# Side-chain swaps in a nanobody against Tenacibaculum adenosylmethionine decarboxylase

A protein surface that mixes exposed hydrocarbon with carboxylates poses an awkward problem: a binder has to cover the greasy parts without stripping water from charges it cannot pair. The site studied here, on adenosylmethionine decarboxylase from an unclassified Tenacibaculum, was such a surface, mostly helical, with leucines lying close to aspartate and glutamate. All structures and outcomes below were computed, and none was checked by experiment.

Target sequence, possibly one domain of the enzyme: MKRLGYHGLWEINDSPSELLKFEKTIKPFMDAVADTANLTVLSRNFKQFSPYGVTGVFLLSESHLSIHTWPEHGYAALDLFSCKKFNASLIKELIKEHFETETIVFTSIERGLIDRLELKSQ

Starting nanobody (VHH, 117 residues): QVQLQESGGGLVQPGGSLRLSCAASGSTSFLYYMGWYRQAPGKQRELVAAINLFGKTKYADSVKGRFTISRDNAKNTVYLQMNSLKPEDTAVYYCTAFALRTGETYWGQGTQVTVSS

Predicted starting complex, target first:
């Protein structure tokens, strides 16, 4: 295997502020991402900021999933690091529907590319 | 608000088949899960099958291999194909839908399935 992990980063822009304010809206979304990507949630941690804004972190069997929201900017950052490959297109569709936005920038990073650091010793 | 309309229940002999349907109407923009629960007299309501927006399925062990859930997202309709029916499948079957954006769960009124000779 030439990589140890898959790191997806979603910049979620132009979302109605109300959808980003409270844990009660964010937690079901995080659960749906984990379900959609076939990930196993080991623990869930949330911080509800005053007056608004949420940080959520899920520890997964497959590594982690996190979100941080800025309702005042209509913005959220979603971060999934997984040792299992996941379908980023399905997660994008989930984001579009839940956060009512088409303005999503996705970056994919492959982590643990240890074979590319080896000199030819074979 | 979401309204769920079930159909397809009835009386069938052991080993027979039925197909249940449930159409959702109203504010149906984002039903992440749709599915079926059942309740026999004197028993707790139990999950039978569920299907998410993208086709991922879950089944109770007691129906796995005999029942098949599917959904048509364009019609907001979920189906349950029930084959090899047994008397222990006799119950009221309830359609359910989960609207992710609001966190609300909706229930149909239920349809009776009776499996007997």

Numbering runs sequentially along each chain and follows no antibody scheme. At the start, the binder's CDR1 laid Phe30 against target Leu94 and Glu97, and Tyr32 against target Ala32, Asp35 and Leu94. Binder Tyr32, Tyr33, Asn52 and Lys56 all hydrogen bonded to target Asp35. Binder Phe54 in CDR2 covered target Thr36, Leu90, Glu93 and Leu94. In CDR3, binder Leu100 met target Pro28 and Ala32, while binder Arg101 paired with target Glu100.

A script chose the swaps, all in the binder. Each design was built on and compared with the baseline, the best sequence up to that point.

## Design 1: Y32F and F54L

Y32F with F54L was predicted to weaken binding greatly. Binder Tyr32 had hydrogen bonded to target Ala32, Asp35 and Thr36, and phenylalanine lacks its hydroxyl. Leucine at binder position 54 offered less surface for the target's Leu90 and Leu94. The complex had no reliable model, and the two swaps could not be separated.

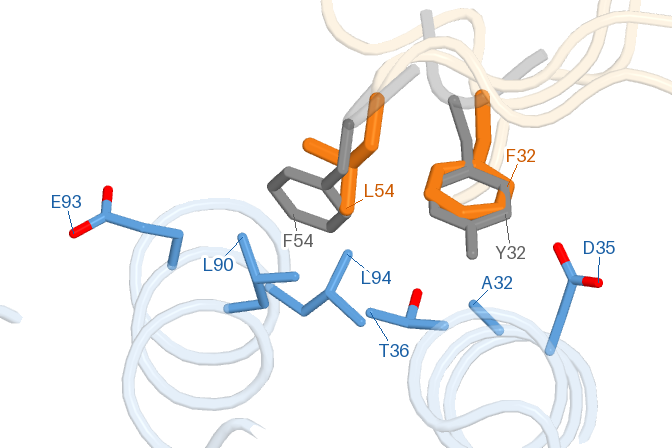
Y32F and F54L near target Asp35, Thr36, Leu90 and Leu94, with old side chains gray, new ones orange and target residues blue. Throughout, dashed lines are the polar contacts of just the one model drawn; only those that persist from model to model count as bonds in the text.

## Design 2: S29K and F54W

Predicted binding improved after S29K and F54W. Binder position 29 made no lasting contact as serine or lysine. Binder Trp54 kept the ring contacts with target Thr36, Leu90 and Leu94, gave up Glu93, and added a hydrogen bond to Thr36. An indole, broadly nonpolar but carrying an NH donor, plausibly suited leucines bordered by a threonine, although its share of the gain was not isolated. Both swaps entered the baseline.

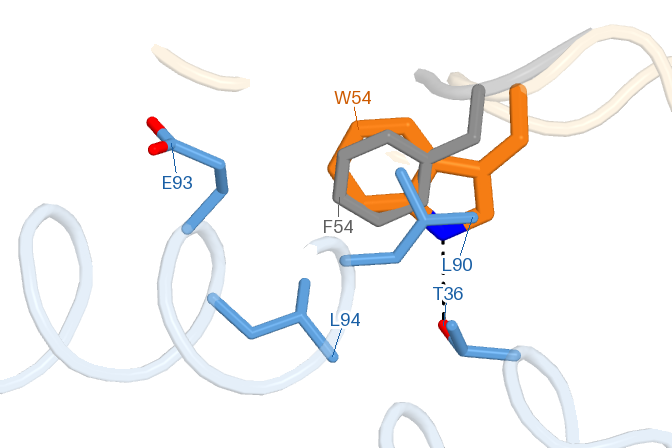
F54W beside target Thr36, Leu90, Glu93 and Leu94.

## Design 3: Y32Q and W54F

For modelled binding, Y32Q with W54F was very harmful. Glutamine can hydrogen bond, but lacks the ring that binder Tyr32 held against target Ala32 and Leu94. Reverting binder Trp54 also removed the donor to target Thr36. No dependable pose emerged.

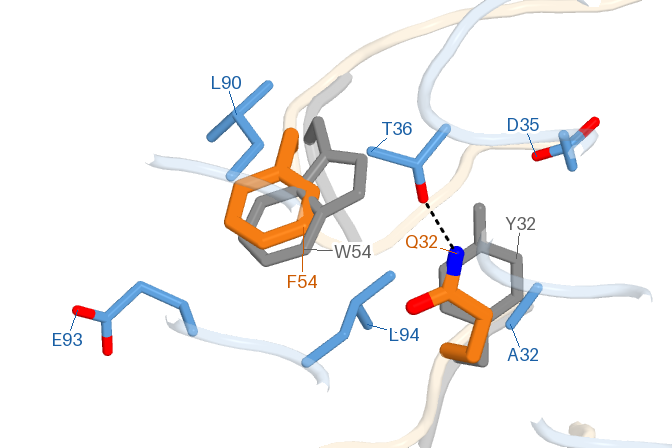
Y32Q and W54F with target Ala32, Asp35, Thr36, Leu90 and Leu94.

## Design 4: F30R

The computed consequence of F30R was a large loss. Binder Phe30 had rested on target Leu94 and Glu97, whereas the arginine touched only Glu97 and formed no salt bridge. Binder Arg101 picked up target Leu19. In this background, the arginine apparently surrendered a nonpolar contact without gaining a charge partner.

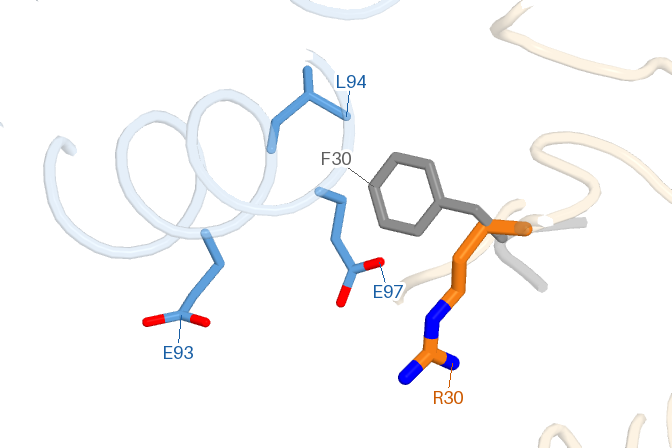
F30R next to target Glu93, Leu94 and Glu97.

## Design 5: Y32F and R101Y

The Y32F, R101Y variant was predicted to engage the target far less strongly than the baseline did. It lacked both the hydroxyl of binder Tyr32 and the charge of binder Arg101, which had formed a salt bridge with target Glu100 and hydrogen bonded to the Glu97 backbone. Its placement was too uncertain to assign new contacts.

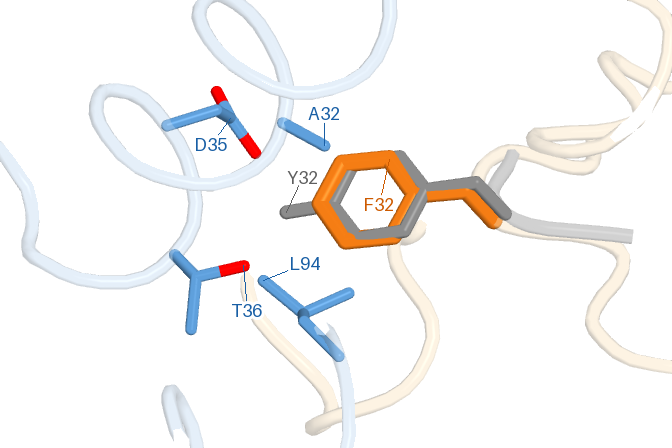
Y32F among target Ala32, Asp35, Thr36 and Leu94.

## Design 6: R101H

R101H weakened predicted binding. Binder His101 only grazed target Glu97, losing the arginine's backbone hydrogen bond there and its salt bridge to target Glu100. Binder Phe30 also came away from target Leu94. Histidine is shorter and mostly neutral, so reach and charge probably both mattered.

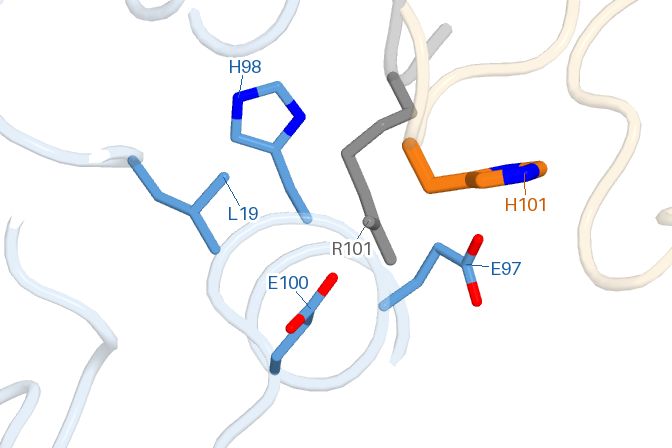
R101H near target Leu19, Glu97, His98 and Glu100.

## Design 7: K58D

Computed binding improved after K58D. Neither lysine nor aspartate at this CDR2 position held a contact with the target. Elsewhere, binder Phe98 gained contact with target Pro28, but the contacts did not show how the swap brought about the improvement. Binder Asp58 was carried forward.

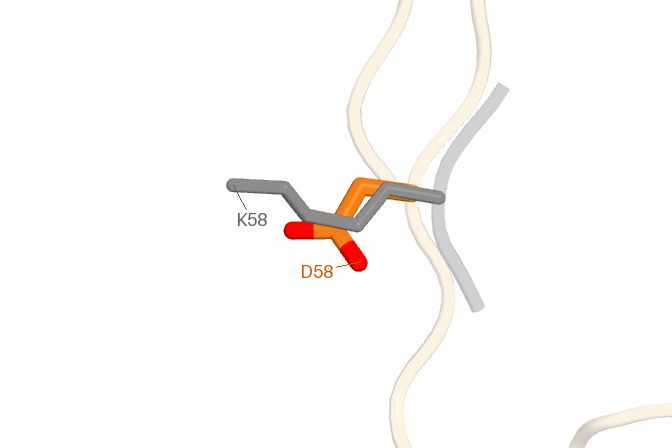
K58D, with no target residue close enough to be drawn.

## Design 8: K29Y, F30M and Y32N

K29Y, F30M and Y32N together were very harmful to predicted binding. Binder Lys29 had brushed target Glu97, Phe30 had covered target Leu94, and Tyr32 had reached target Asp35 and Thr36. Asparagine is much shorter than tyrosine, but with several CDR1 changes and no trustworthy pose, the cause stayed open.

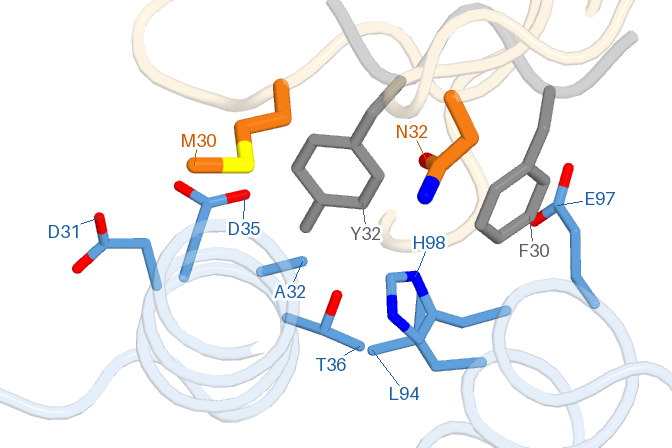
Y32N and F30M with target Ala32, Asp35, Thr36, Leu94 and Glu97.

## Design 9: F30N, L100R and R101I

F30N, L100R and R101I brought a large loss in the computed interaction. Polar side chains replaced the binder's nonpolar cover on target Leu94 and Pro28, while isoleucine replaced the cation facing target Glu100. Each looked like a chemical mismatch, though the model found no settled arrangement in which to tell them apart.

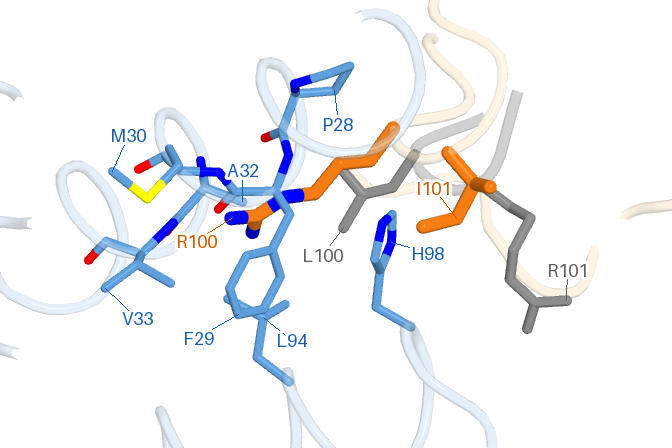
R101I and L100R, with the variant laid onto the earlier design's pose, near target Pro28, Ala32, Leu94 and His98.

## Design 10: K56R

The K56R variant was expected to engage the target less strongly than the baseline did. Binder Arg56 preserved the salt bridge with target Asp35 but lost the lysine's hydrogen bonds to the Asp35 backbone and to Asn38. Charge alone seemed insufficient, and lysine's compact ammonium group probably fitted these acceptors better than a flat guanidinium.

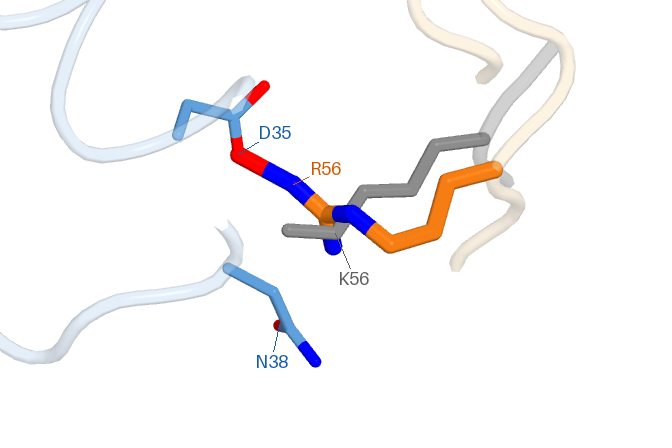
K56R beside target Asp35 and Asn38.

## Design 11: Y32F and F98D

Y32F with F98D was predicted to weaken binding. Binder Phe32 still lay against target Ala32 and Leu94, but the hydrogen bonds to Ala32, Asp35 and Thr36 were gone. Binder Asp98 lost the phenylalanine's contact with target Pro28. A ring alone could evidently occupy position 32, although the cost of the missing hydroxyl could not be separated from that of F98D.

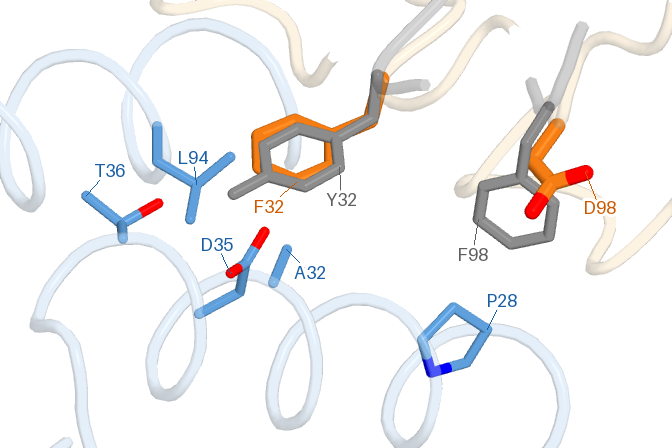
Y32F and F98D with target Pro28, Ala32, Asp35, Thr36 and Leu94.

## Design 12: W54Y and F98Y

Modelled binding fell sharply after W54Y and F98Y. Binder Tyr54 still covered target Thr36, Leu90 and Leu94 but did not reproduce the hydrogen bond to Thr36. Binder Tyr98 kept only a marginal contact with target Pro28. Either change may have contributed, and the visible differences were modest for so large a drop.

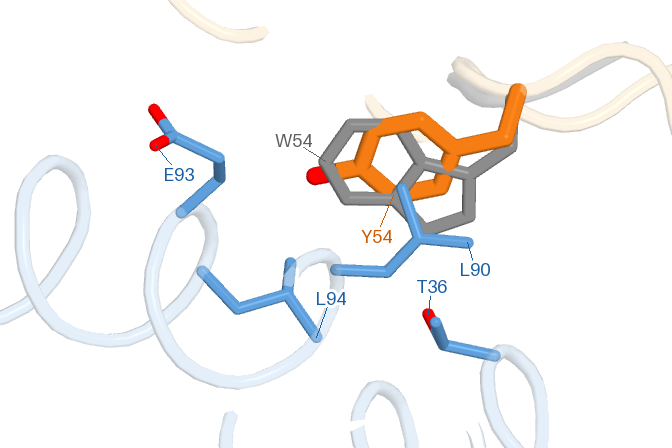
W54Y against target Thr36, Leu90, Glu93 and Leu94.

## Design 13: N52Y and L100F

For predicted binding, N52Y with L100F was very harmful. Binder Asn52 had hydrogen bonded to target Asp35, and binder Leu100 had fitted against target Pro28 and Ala32. Both replacements were bulkier, so crowding was a possible cause, but no credible pose was available to show it.

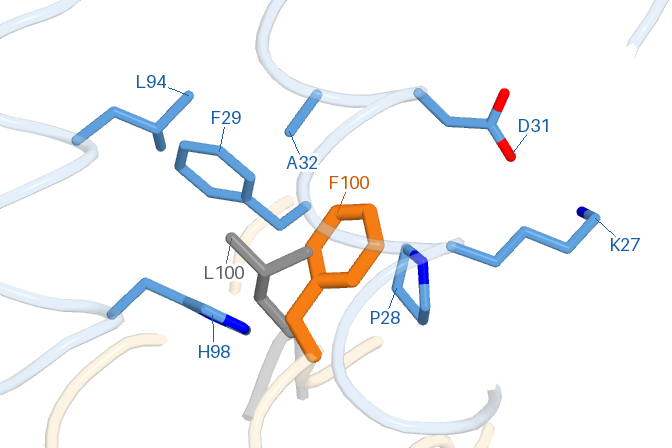
L100F, with the variant laid onto the earlier design's pose, near target Pro28, Phe29, Ala32 and His98.

## Design 14: Y32L and W54F

The computed result of Y32L and W54F was a large loss. Both positions stayed hydrophobic, yet neither side chain could supply the hydrogen bonds that binder Tyr32 and Trp54 had made to target Thr36. The docking became uncertain, which suggested that nonpolar surface alone did not serve this pair of positions.

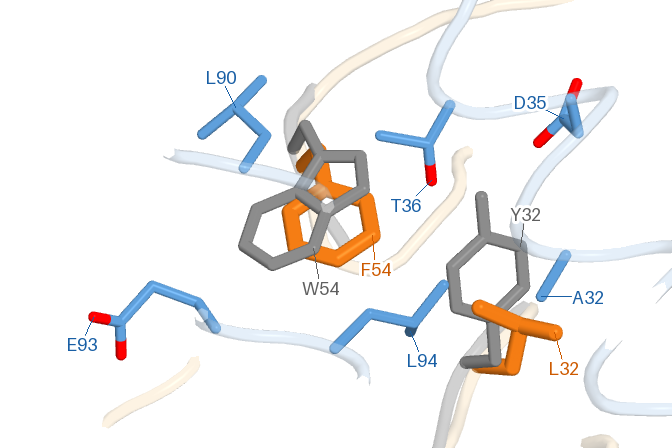
W54F and Y32L, with the variant laid onto the earlier design's pose, beside target Asp35, Thr36, Leu90 and Leu94.

## Design 15: Y32R, Y33F and L100W

The Y32R, Y33F, L100W variant engaged the target far less strongly than the baseline in the prediction. The binder lost the tyrosine hydroxyls directed at target Asp35, and a much larger side chain replaced its leucine by target Pro28. Arginine might in principle have paired with Asp35, but no well-defined complex resulted.

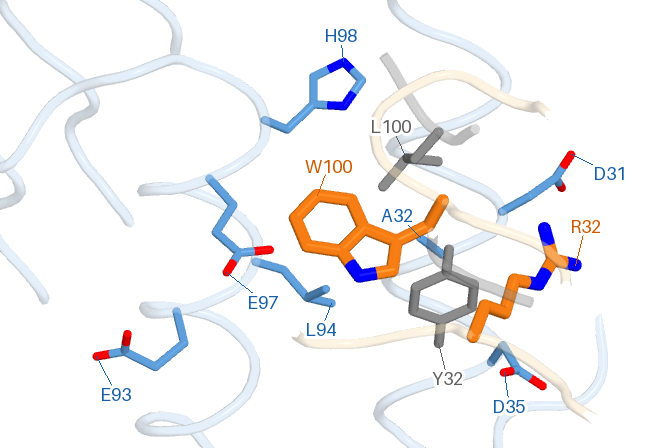
Y32R and L100W with target Ala32, Asp35, Leu94 and His98.

## Design 16: L100Q

L100Q greatly weakened predicted binding. Binder Gln100 still touched target Pro28 and added a hydrogen bond to its backbone, but lost target Ala32. The new bond apparently did not repay the cost of placing an amide on a nonpolar patch.

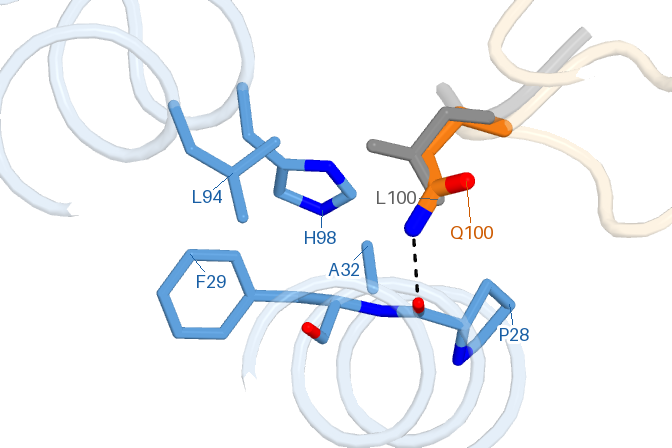
L100Q near target Pro28, Phe29 and Ala32.

## Design 17: L100H

Computed binding was also much reduced after L100H. A polar, rigid ring replaced the binder leucine that had covered target Pro28 and Ala32, and the complex could no longer be placed reliably. Together with L100Q, this pointed to a preference for an aliphatic side chain here.

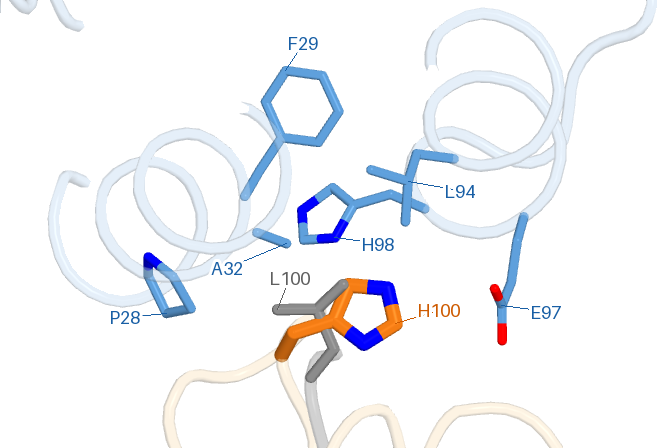
L100H near target Pro28, Phe29, Ala32 and His98.

## Design 18: T28K, F30R and L31I

T28K, F30R and L31I together were beneficial for predicted binding. Binder positions 28 and 31 had no lasting target contact before or after. Binder Arg30 gave up target Leu94 but formed salt bridges with Glu93 and Glu97, plus a backbone hydrogen bond with Glu97. Binder Lys29 gained a salt bridge to target Glu100, while binder Arg101 traded its close packing on that glutamate for contact with target Leu19.

F30R alone had fared badly in design 4. The neighbouring swaps, or the Asp58 acquired since, may have let CDR1 present its cations differently, but no single swap could take the credit. All three joined the baseline.

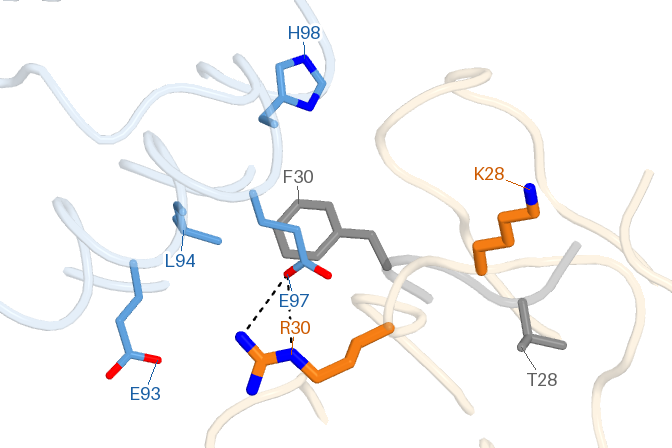
F30R and T28K with target Glu93, Leu94, Glu97 and His98.

## Design 19: R30I

R30I made essentially no difference to the computed outcome. Binder Ile30 rested against target Glu97 without the arginine's salt bridges, and binder Lys29 lost its contact with Glu97. Those salt bridges therefore seemed dispensable, perhaps because exposed ion pairs gain little over solvation by water. The baseline kept Arg30.

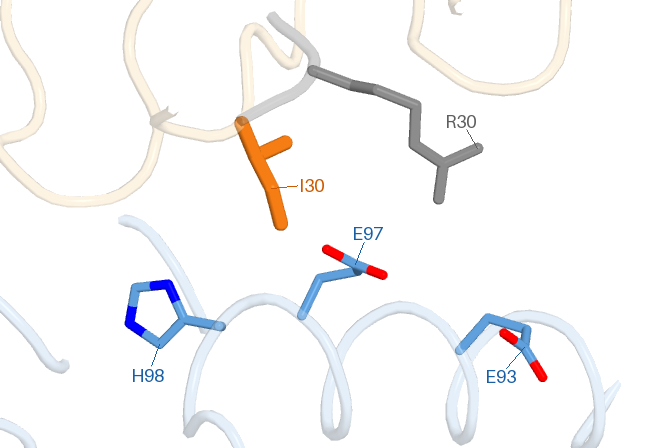
R30I beside target Glu93, Glu97 and His98.

## The final design

Design 18 was the best overall. It carried T28K, S29K, F30R, L31I, F54W and K58D, and was predicted to bind far better than the starting nanobody, with a confidently modelled interface.

Final sequence: QVQLQESGGGLVQPGGSLRLSCAASGSKKRIYYMGWYRQAPGKQRELVAAINLWGKTDYADSVKGRFTISRDNAKNTVYLQMNSLKPEDTAVYYCTAFALRTGETYWGQGTQVTVSS

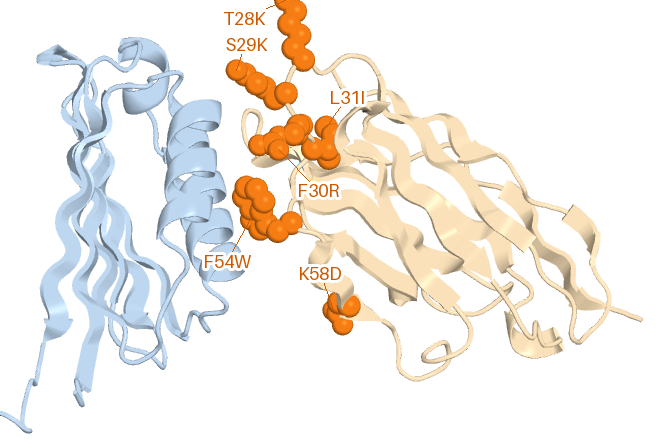
The whole final complex, with the target pale blue, the binder pale orange and side chains that differ from the start shown as orange spheres.

## What this target wants from a binder

The predictions favored a polar cluster around target Asp35, supplied by binder Tyr32, Tyr33, Asn52 and Lys56. Tyr32 combined a ring for target Ala32 and Leu94 with hydrogen bonding to Asp35 and Thr36. Every design that replaced it fared worse, though each carried other swaps too. At position 56, lysine, which also reached target Asn38, was preferred to arginine.

The nonpolar patches were best served by binder Trp54, over target Leu90 and Leu94 with a hydrogen bond to Thr36, and by binder Leu100 and Phe98 at target Pro28. The acidic edge at target Glu100 favored a long cation at binder position 101, joined in the final design by Lys29. Binder position 30 depended on context, accepting arginine or isoleucine in the final background, and Asp58 helped without touching the target.

The predictions argued most directly against polar replacements for binder Leu100, histidine at 101 and arginine at 56. They also discouraged stripping hydrogen bond donors from the side chains facing target Asp35 and Thr36.